Designing a nanobody against a DUF4158 domain-containing protein

The target is a DUF4158 domain-containing protein from Actinomycetes.

Target sequence: MARLRSFPEIGRVELIRHFTLTDADEAFLRKFRTGRNLFGAAVQLCALPWLGYVPDDVSSAPAAAVGRLSQCLGVPMGELRDYGARSQTRTDHLREIAAYAGWRCAAGTMSSSPSRCGA

Starting nanobody, numbered sequentially along the chain: QVQLVETGGGLVQPGGSLKLSCAASGSSISIYGTGWYRQAPGKQRELVATMMSDGSTYSEDSVKGRFTISRDNAKNTVYLQMNSLKPEDTAVYYCNAARYSDSILRYWGQGTQVTVSS

Computed backbone of the complex, before any changes:
Amino acid sequence: MARLRSFPEIGRVELIRHFTLTDADEAFLRKFRTGRNLFGAAVQLCALPWLGYVPDDVSSAPAAAVGRLSQCLGVPMGELRDYGARSQTRTDHLREIAAYAGWRCAAGTMSSSPSRCGA
Amino acid sequence: QVQLVETGGGLVQPGGSLKLSCAASGSSISIYGTGWYRQAPGKQRELVATMMSDGSTYSEDSVKGRFTISRDNAKNTVYLQMNSLKPEDTAVYYCNAARYSDSILRYWGQGTQVTVSS
């Protein structure tokens, strides 16, 4: 099954449930040193439990989710546009996020990408 | 550190309009992402509209087209223009300012009551 590159639309219930950061989430996200990286990592962190994967184009996140996180983090929405310009940075962040979230991946047995790991 | 004070709430009929003000002191509001939240009795506080320091904005679908967030940097004030008000808009409205630096900084106002009665 091909990986999704872009985010699906989000309903209000899923938006509130998944795009609301806890104090623990924010403490974890502090390791990402720039507002851009913090914002991009936050989008990935929220997407993982919602979708079971993170779409390749993080900047395609629903406007509602982006706006909500932008307000919460105090980072301009435009910063997300440049997140993931270098795919290795995004992939490195996703590995750290999956480890924090306790997300199990079949990767110990040759899985090729975090976006193929199911919930 | 920034202090935020909301004004402009009140009682209004359905279909009416109000303009809320959030006056900031202690720091320039322009370096913060600002937003309006609301909380109805027995419900969780919910985001209504945001404006980031670069001027970009977002509004929740339930208020899109009816509510407009704006900022006057010279007056250090953020506004929420509320048109076509409905009874479900009844809530205490709070101003919030947030900024990432070494940590996520958040500041809240005391809130202003908006009541839309049919």

All structures and binding effects described here are predicted by computer modelling, not measured.

1. The first mutant is I31R/I104V/R106K. Binder Ile31 in CDR1 has no steady contact. In CDR3, Ile104 rests on target Leu73, while Arg106 forms a salt bridge with target Glu26 and both packs against and hydrogen-bonds to target Cys72. The mutant is less likely to bind, by the model, and the starting design remains the parent. No reliable pose emerges, and the three swaps cannot be separated.

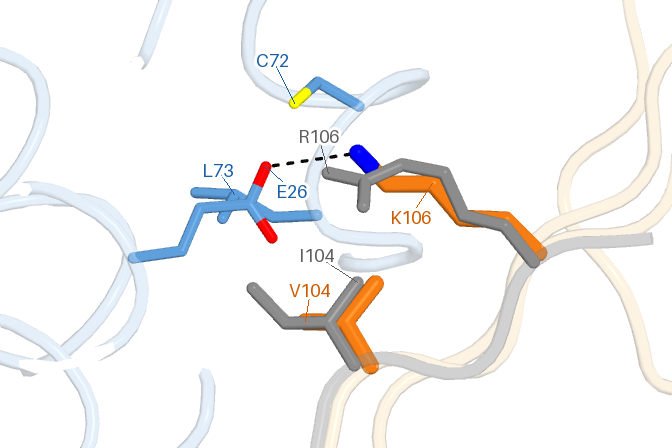
I104V and R106K near target Glu26, Cys72 and Leu73, with old side chains gray, new ones orange and target residues blue. In every panel, a dashed line is a polar contact in that particular model; some don't hold up in repeat predictions, and the text doesn't count them.

2. D54E lengthens an acidic CDR2 side chain that only grazes target Pro76. The result is a large predicted loss, so the parent stays. The model finds no dependable pose, which so faint a contact does not explain.

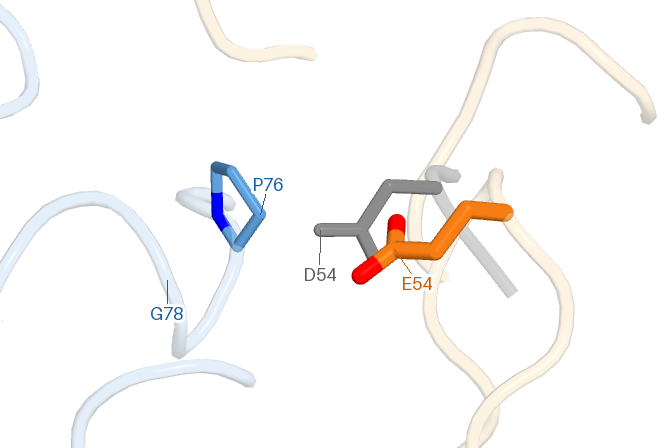
D54E near target Pro76 and Gly78.

3. G35S/T50S/N96K alters three binder residues around target Gln71: Gly35 in CDR1 brushes it, Thr50 in CDR2 packs against it, and Asn96 in CDR3 hydrogen-bonds to it. This mutant is inferior by the score and is dropped. Its placement is uncertain, though replacing an amide with a long, charged lysine may disturb the hydrogen bonding.

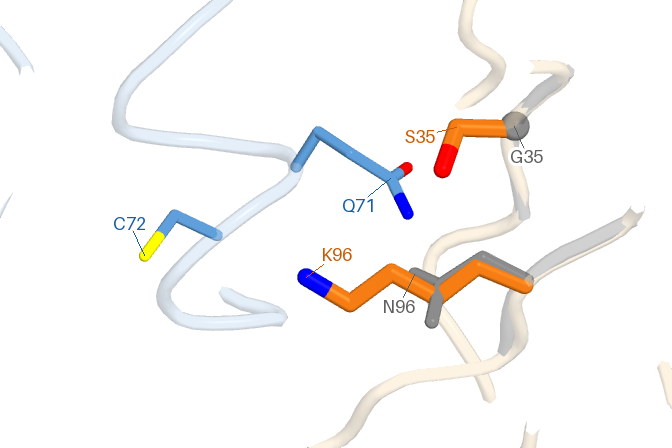
N96K and G35S overlaid on the parent's pose, near target Gln71 and Cys72.

4. T57I removes the hydroxyl from a CDR2 residue that lightly touches target Met77. The swap is predicted to be beneficial, and the mutant becomes the parent. Ile57 touches Met77 just as lightly, but the backbone of binder Gly33 gains a hydrogen bond to target Gln71. Any benefit is probably indirect.

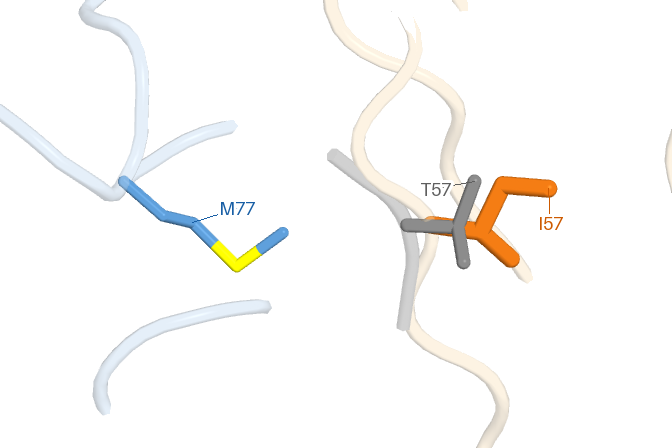
T57I beside target Met77.

5. G33R/T34I/Y100N replaces that CDR1 glycine, its neighbor Thr34, which skims target Gln71, and Tyr100 in CDR3. The tyrosine lies against target Thr34, Gly35, Leu38 and Val75 and hydrogen-bonds to the backbone of target Arg33 and Gly74. The mutant is expected to be a much weaker binder and is set aside. It has no convincing pose. Losing the ring is a plausible cause, although arginine may also crowd target Gln71.

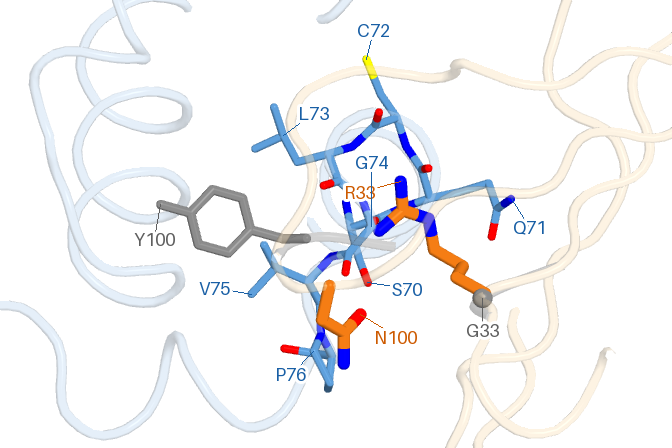
Y100N and G33R overlaid on the parent's pose, near target residues Ser70 through Pro76.

6. In T34S/A97P/R106K, binder Thr34 and Ala97 (CDR3) start with only marginal contact to target Gln71, while Arg106 engages target Glu26 and Cys72. The combination is predicted to be strongly deleterious, leaving the parent unchanged. The model cannot place it reliably. Proline, which lacks a backbone NH, might distort the base of CDR3.

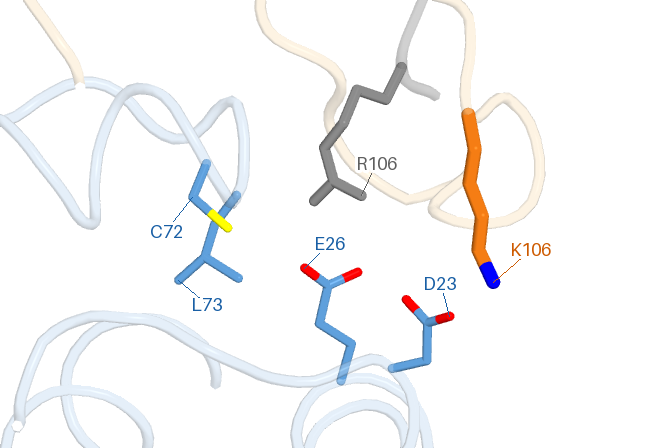
R106K overlaid on the parent's pose, near target Asp23, Glu26, Cys72 and Leu73.

7. S53Y/N96Y/A98W introduces three aromatic residues. Binder Ser53 in CDR2 grazes target Pro76, Asn96 hydrogen-bonds to target Gln71, and Ala98 in CDR3 brushes target Gln71 and Gly74. By the model, this mutant is far less likely to bind, and it is discarded. No trustworthy pose is found, perhaps because the rings need more room than the small residues leave.

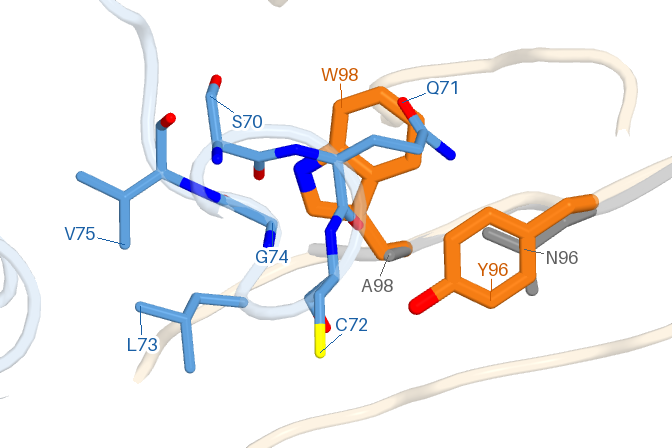
A98W and N96Y overlaid on the parent's pose, near target residues Ser70 through Val75.

8. N96Q/R106K keeps the amide that bonds to target Gln71 and the positive charge that pairs with target Glu26. The mutant is superior by the score and becomes the parent. Binder Gln96 hydrogen-bonds to Gln71 through both side chain and backbone. Lys106 retains the salt bridge and the bond to the backbone of target Cys72, though not the packing, and binder Ile104 now reaches Glu26. The added hydrogen bond may help, but neither swap is tested alone. Lysine is evidently tolerated, which casts suspicion on its companion swaps in mutants 1 and 6.

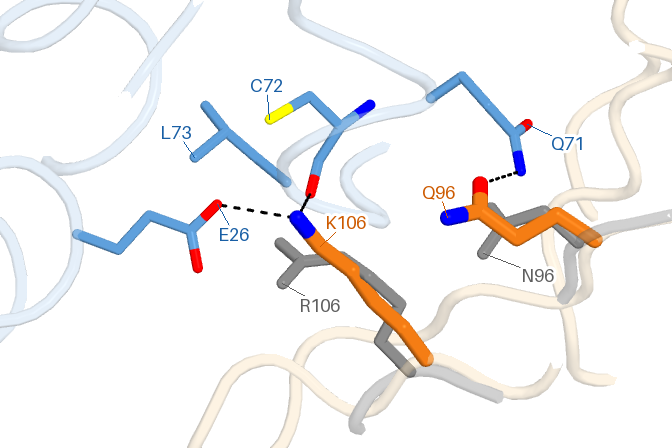
R106K and N96Q near target Glu26, Gln71, Cys72 and Leu73.

9. I104P replaces the CDR3 side chain now nestled against target Glu26, Leu38 and Leu73. A large predicted loss follows, and the parent is kept. The pose becomes unreliable, possibly because proline both reshapes the nonpolar contact and constrains the loop's backbone.

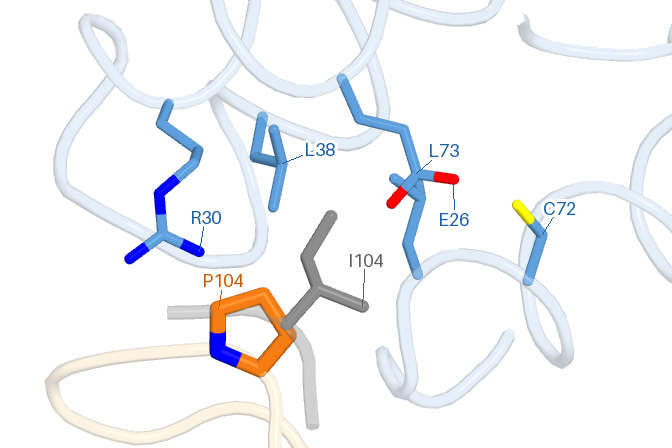
I104P near target Glu26, Arg30, Leu38, Cys72 and Leu73.

10. G33Q adds a side chain in CDR1, where only the backbone has bonded to target Gln71. This mutant is expected to be a stronger binder and takes over as parent. Gln33 keeps that bond, packs against Gln71, and adds hydrogen bonds to Gln71 and to the side chain and backbone of target Ser70. Binder Leu47 shifts from target Arg68 to Gln71, while binder Thr50 and Met52 lose packing on Gln71 and Ser70, respectively. The amide, able to both donate and accept hydrogen bonds, apparently outweighs these losses.

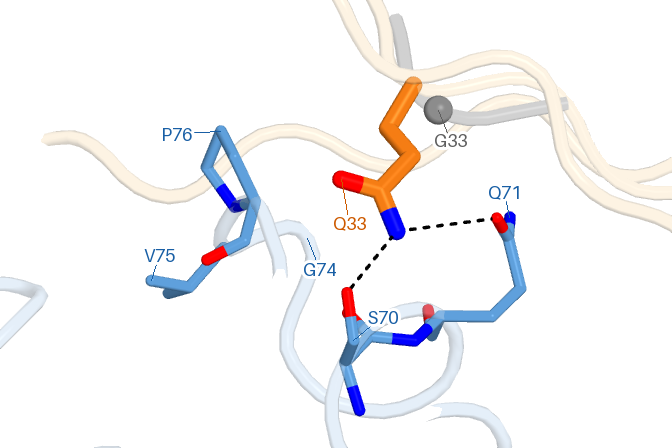
G33Q near target Ser70, Gln71, Gly74, Val75 and Pro76.

11. Q33I/A98N/D102E changes that glutamine and two CDR3 residues: Ala98, which brushes target Gln71 and Gly74, and Asp102, which has no lasting contact. The mutant is far inferior by the score and is not retained. Ile33 packs against target Gln71, Gly74, Val75 and Pro76, Asn98 bonds to the backbone of target Gln71 and Cys72, and Glu102 stays free. The packing lost in mutant 10 returns, but binder Gln96 loses its backbone bond and binder Tyr58 leaves target Ala63 and Met77. The new contacts probably cannot replace the hydrogen bonds of Gln33.

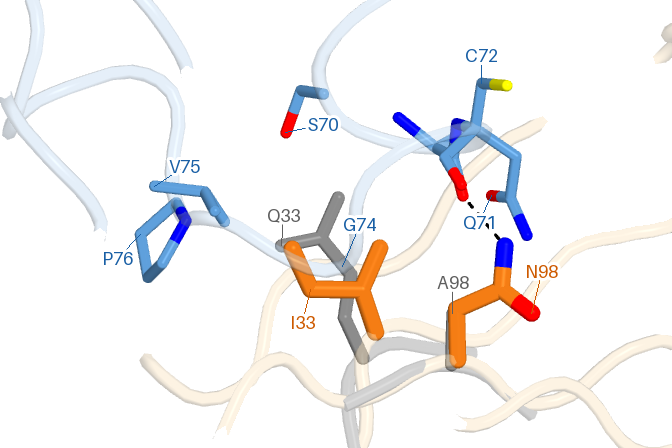
Q33I and A98N near target Ser70, Gln71, Cys72, Gly74, Val75 and Pro76.

12. D54G/Y100G strips the side chains from binder Asp54, at the edge of target Pro76, and Tyr100, which covers target Gly35, Leu38 and Val75 and bonds to nearby backbone. The pair is predicted to be highly deleterious, so the parent stands. The nanobody adopts a different pose, with neither glycine in steady contact. As in mutant 5, the missing ring is a likely cause, though Asp54 was also sensitive in mutant 2.

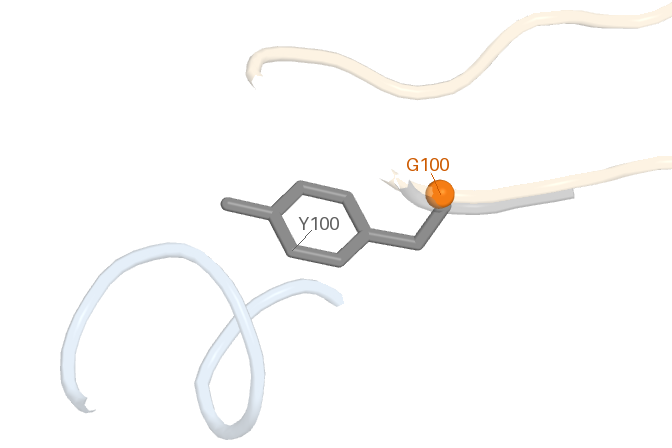
Y100G with the parent laid onto the new pose, where no target residue is close enough to draw.

13. I57T/I104V/L105E restores binder Thr57 and changes two CDR3 residues. In the parent, Ile57 and Leu105 make no steady contact, while Ile104 lies against target Glu26 and Leu73. The outcome is a predicted gain, and this mutant is the new parent. Val104 touches only Leu73, Thr57 and Glu105 remain unengaged, and the backbone of binder framework residue Arg45 gains a hydrogen bond to target Arg68. The nanobody may sit slightly differently, but no single swap can be credited.

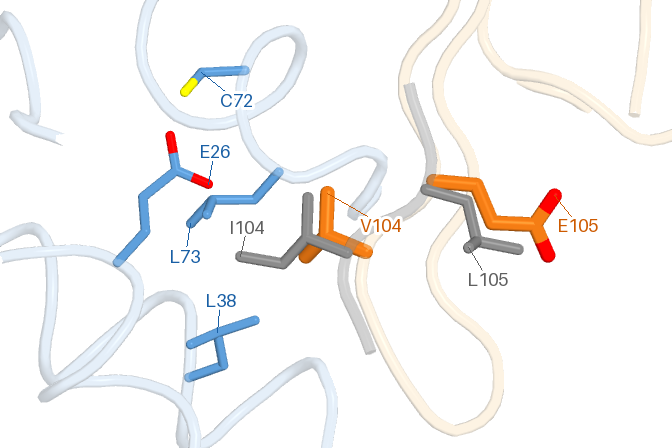
I104V and L105E near target Glu26, Leu38, Cys72 and Leu73.

14. V104L enlarges the binder residue resting on target Leu73. The model rates the mutant less likely to bind, so valine stays. Leu104 also reaches target Glu26, and binder Gln33 gains contact with target Gly74. However, the Arg45 bond disappears, and binder Tyr100 loses its packing on target Thr34 and its backbone bond to Gly74. The extra bulk seems to unsettle contacts elsewhere.

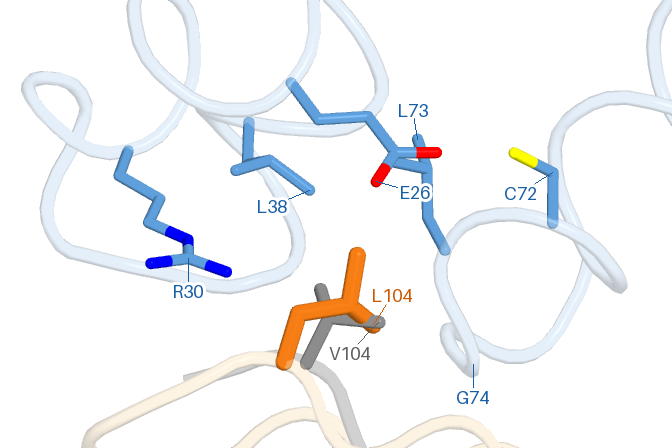
V104L near target Glu26, Arg30, Leu38, Cys72, Leu73 and Gly74.

15. R99H/Y100W changes adjacent CDR3 residues. Arg99 skims target Leu73 and Gly74, while Tyr100 fills its patch and bonds to the backbone of target Arg33 and Gly74. The mutant is expected to be a far weaker binder and is dropped. His99 only brushes Gly74. Trp100 packs broadly but makes neither hydrogen bond, and the bonds from binder Arg45 to target Arg68 and from binder Thr50 to target Gln71 also vanish. Aromatic bulk alone appears insufficient, though histidine may share responsibility.

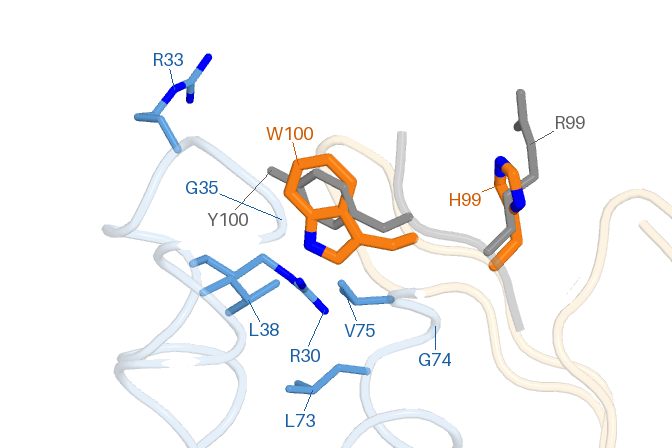
Y100W and R99H near target Arg30, Arg33, Gly35, Leu38, Leu73, Gly74 and Val75.

16. K106P replaces the CDR3 lysine that pairs with target Glu26. The predicted loss is large, and the parent is retained. No reliable pose remains. Proline removes the charge that arginine and lysine both supply and also restricts the backbone, and either effect could matter.

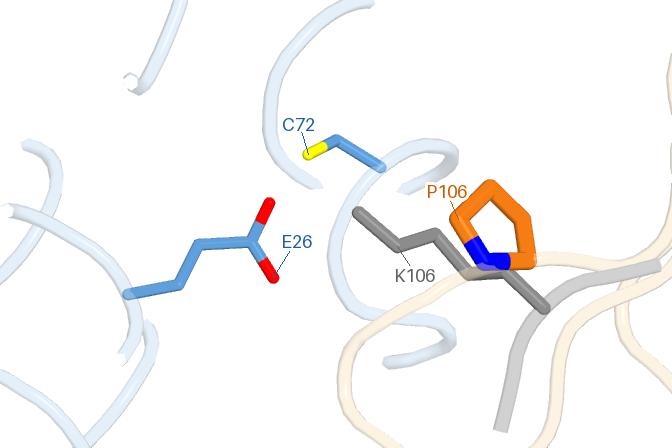
K106P overlaid on the parent's pose, near target Glu26 and Cys72.

The best design is mutant 13, which differs from the start by G33Q/N96Q/I104V/L105E/R106K. It is far superior to the start by the score, and its interface is modelled with confidence.

Final sequence: QVQLVETGGGLVQPGGSLKLSCAASGSSISIYQTGWYRQAPGKQRELVATMMSDGSTYSEDSVKGRFTISRDNAKNTVYLQMNSLKPEDTAVYYCQAARYSDSVEKYWGQGTQVTVSS

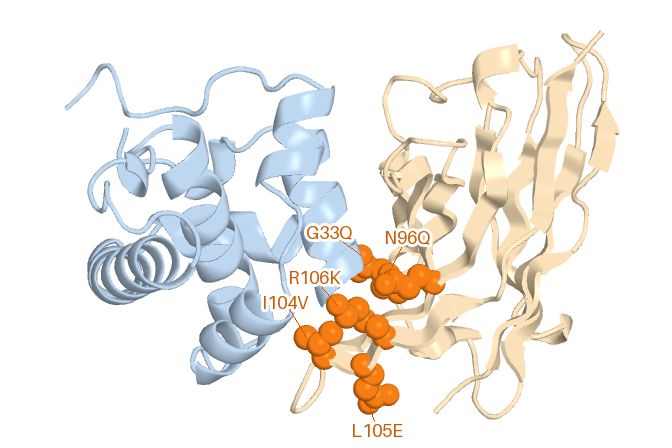
The final complex, with the target pale blue, the binder pale orange and side chains that differ from the start as orange spheres.

The predictions favor a binder that surrounds the target's helical Gln71 with hydrogen bonds, using glutamines at binder positions 33 and 96 together with Thr50, while framework Tyr37 and Leu47 pack against it. In CDR3, they favor tyrosine at 100 for both packing and hydrogen bonding, a compact valine at 104 against target Leu73, and a positive charge at 106 opposite target Glu26. Binder Met52 and Tyr58 cover the surface around target Met77, and binder Glu46 pairs with target Arg12.

The predictions disfavor proline at binder positions 104 and 106, leucine at 104 and glutamate at 54. On weaker evidence from combined swaps, they also disfavor replacing Tyr100, putting isoleucine or arginine at 33, and introducing proline or large rings at positions 96 to 98.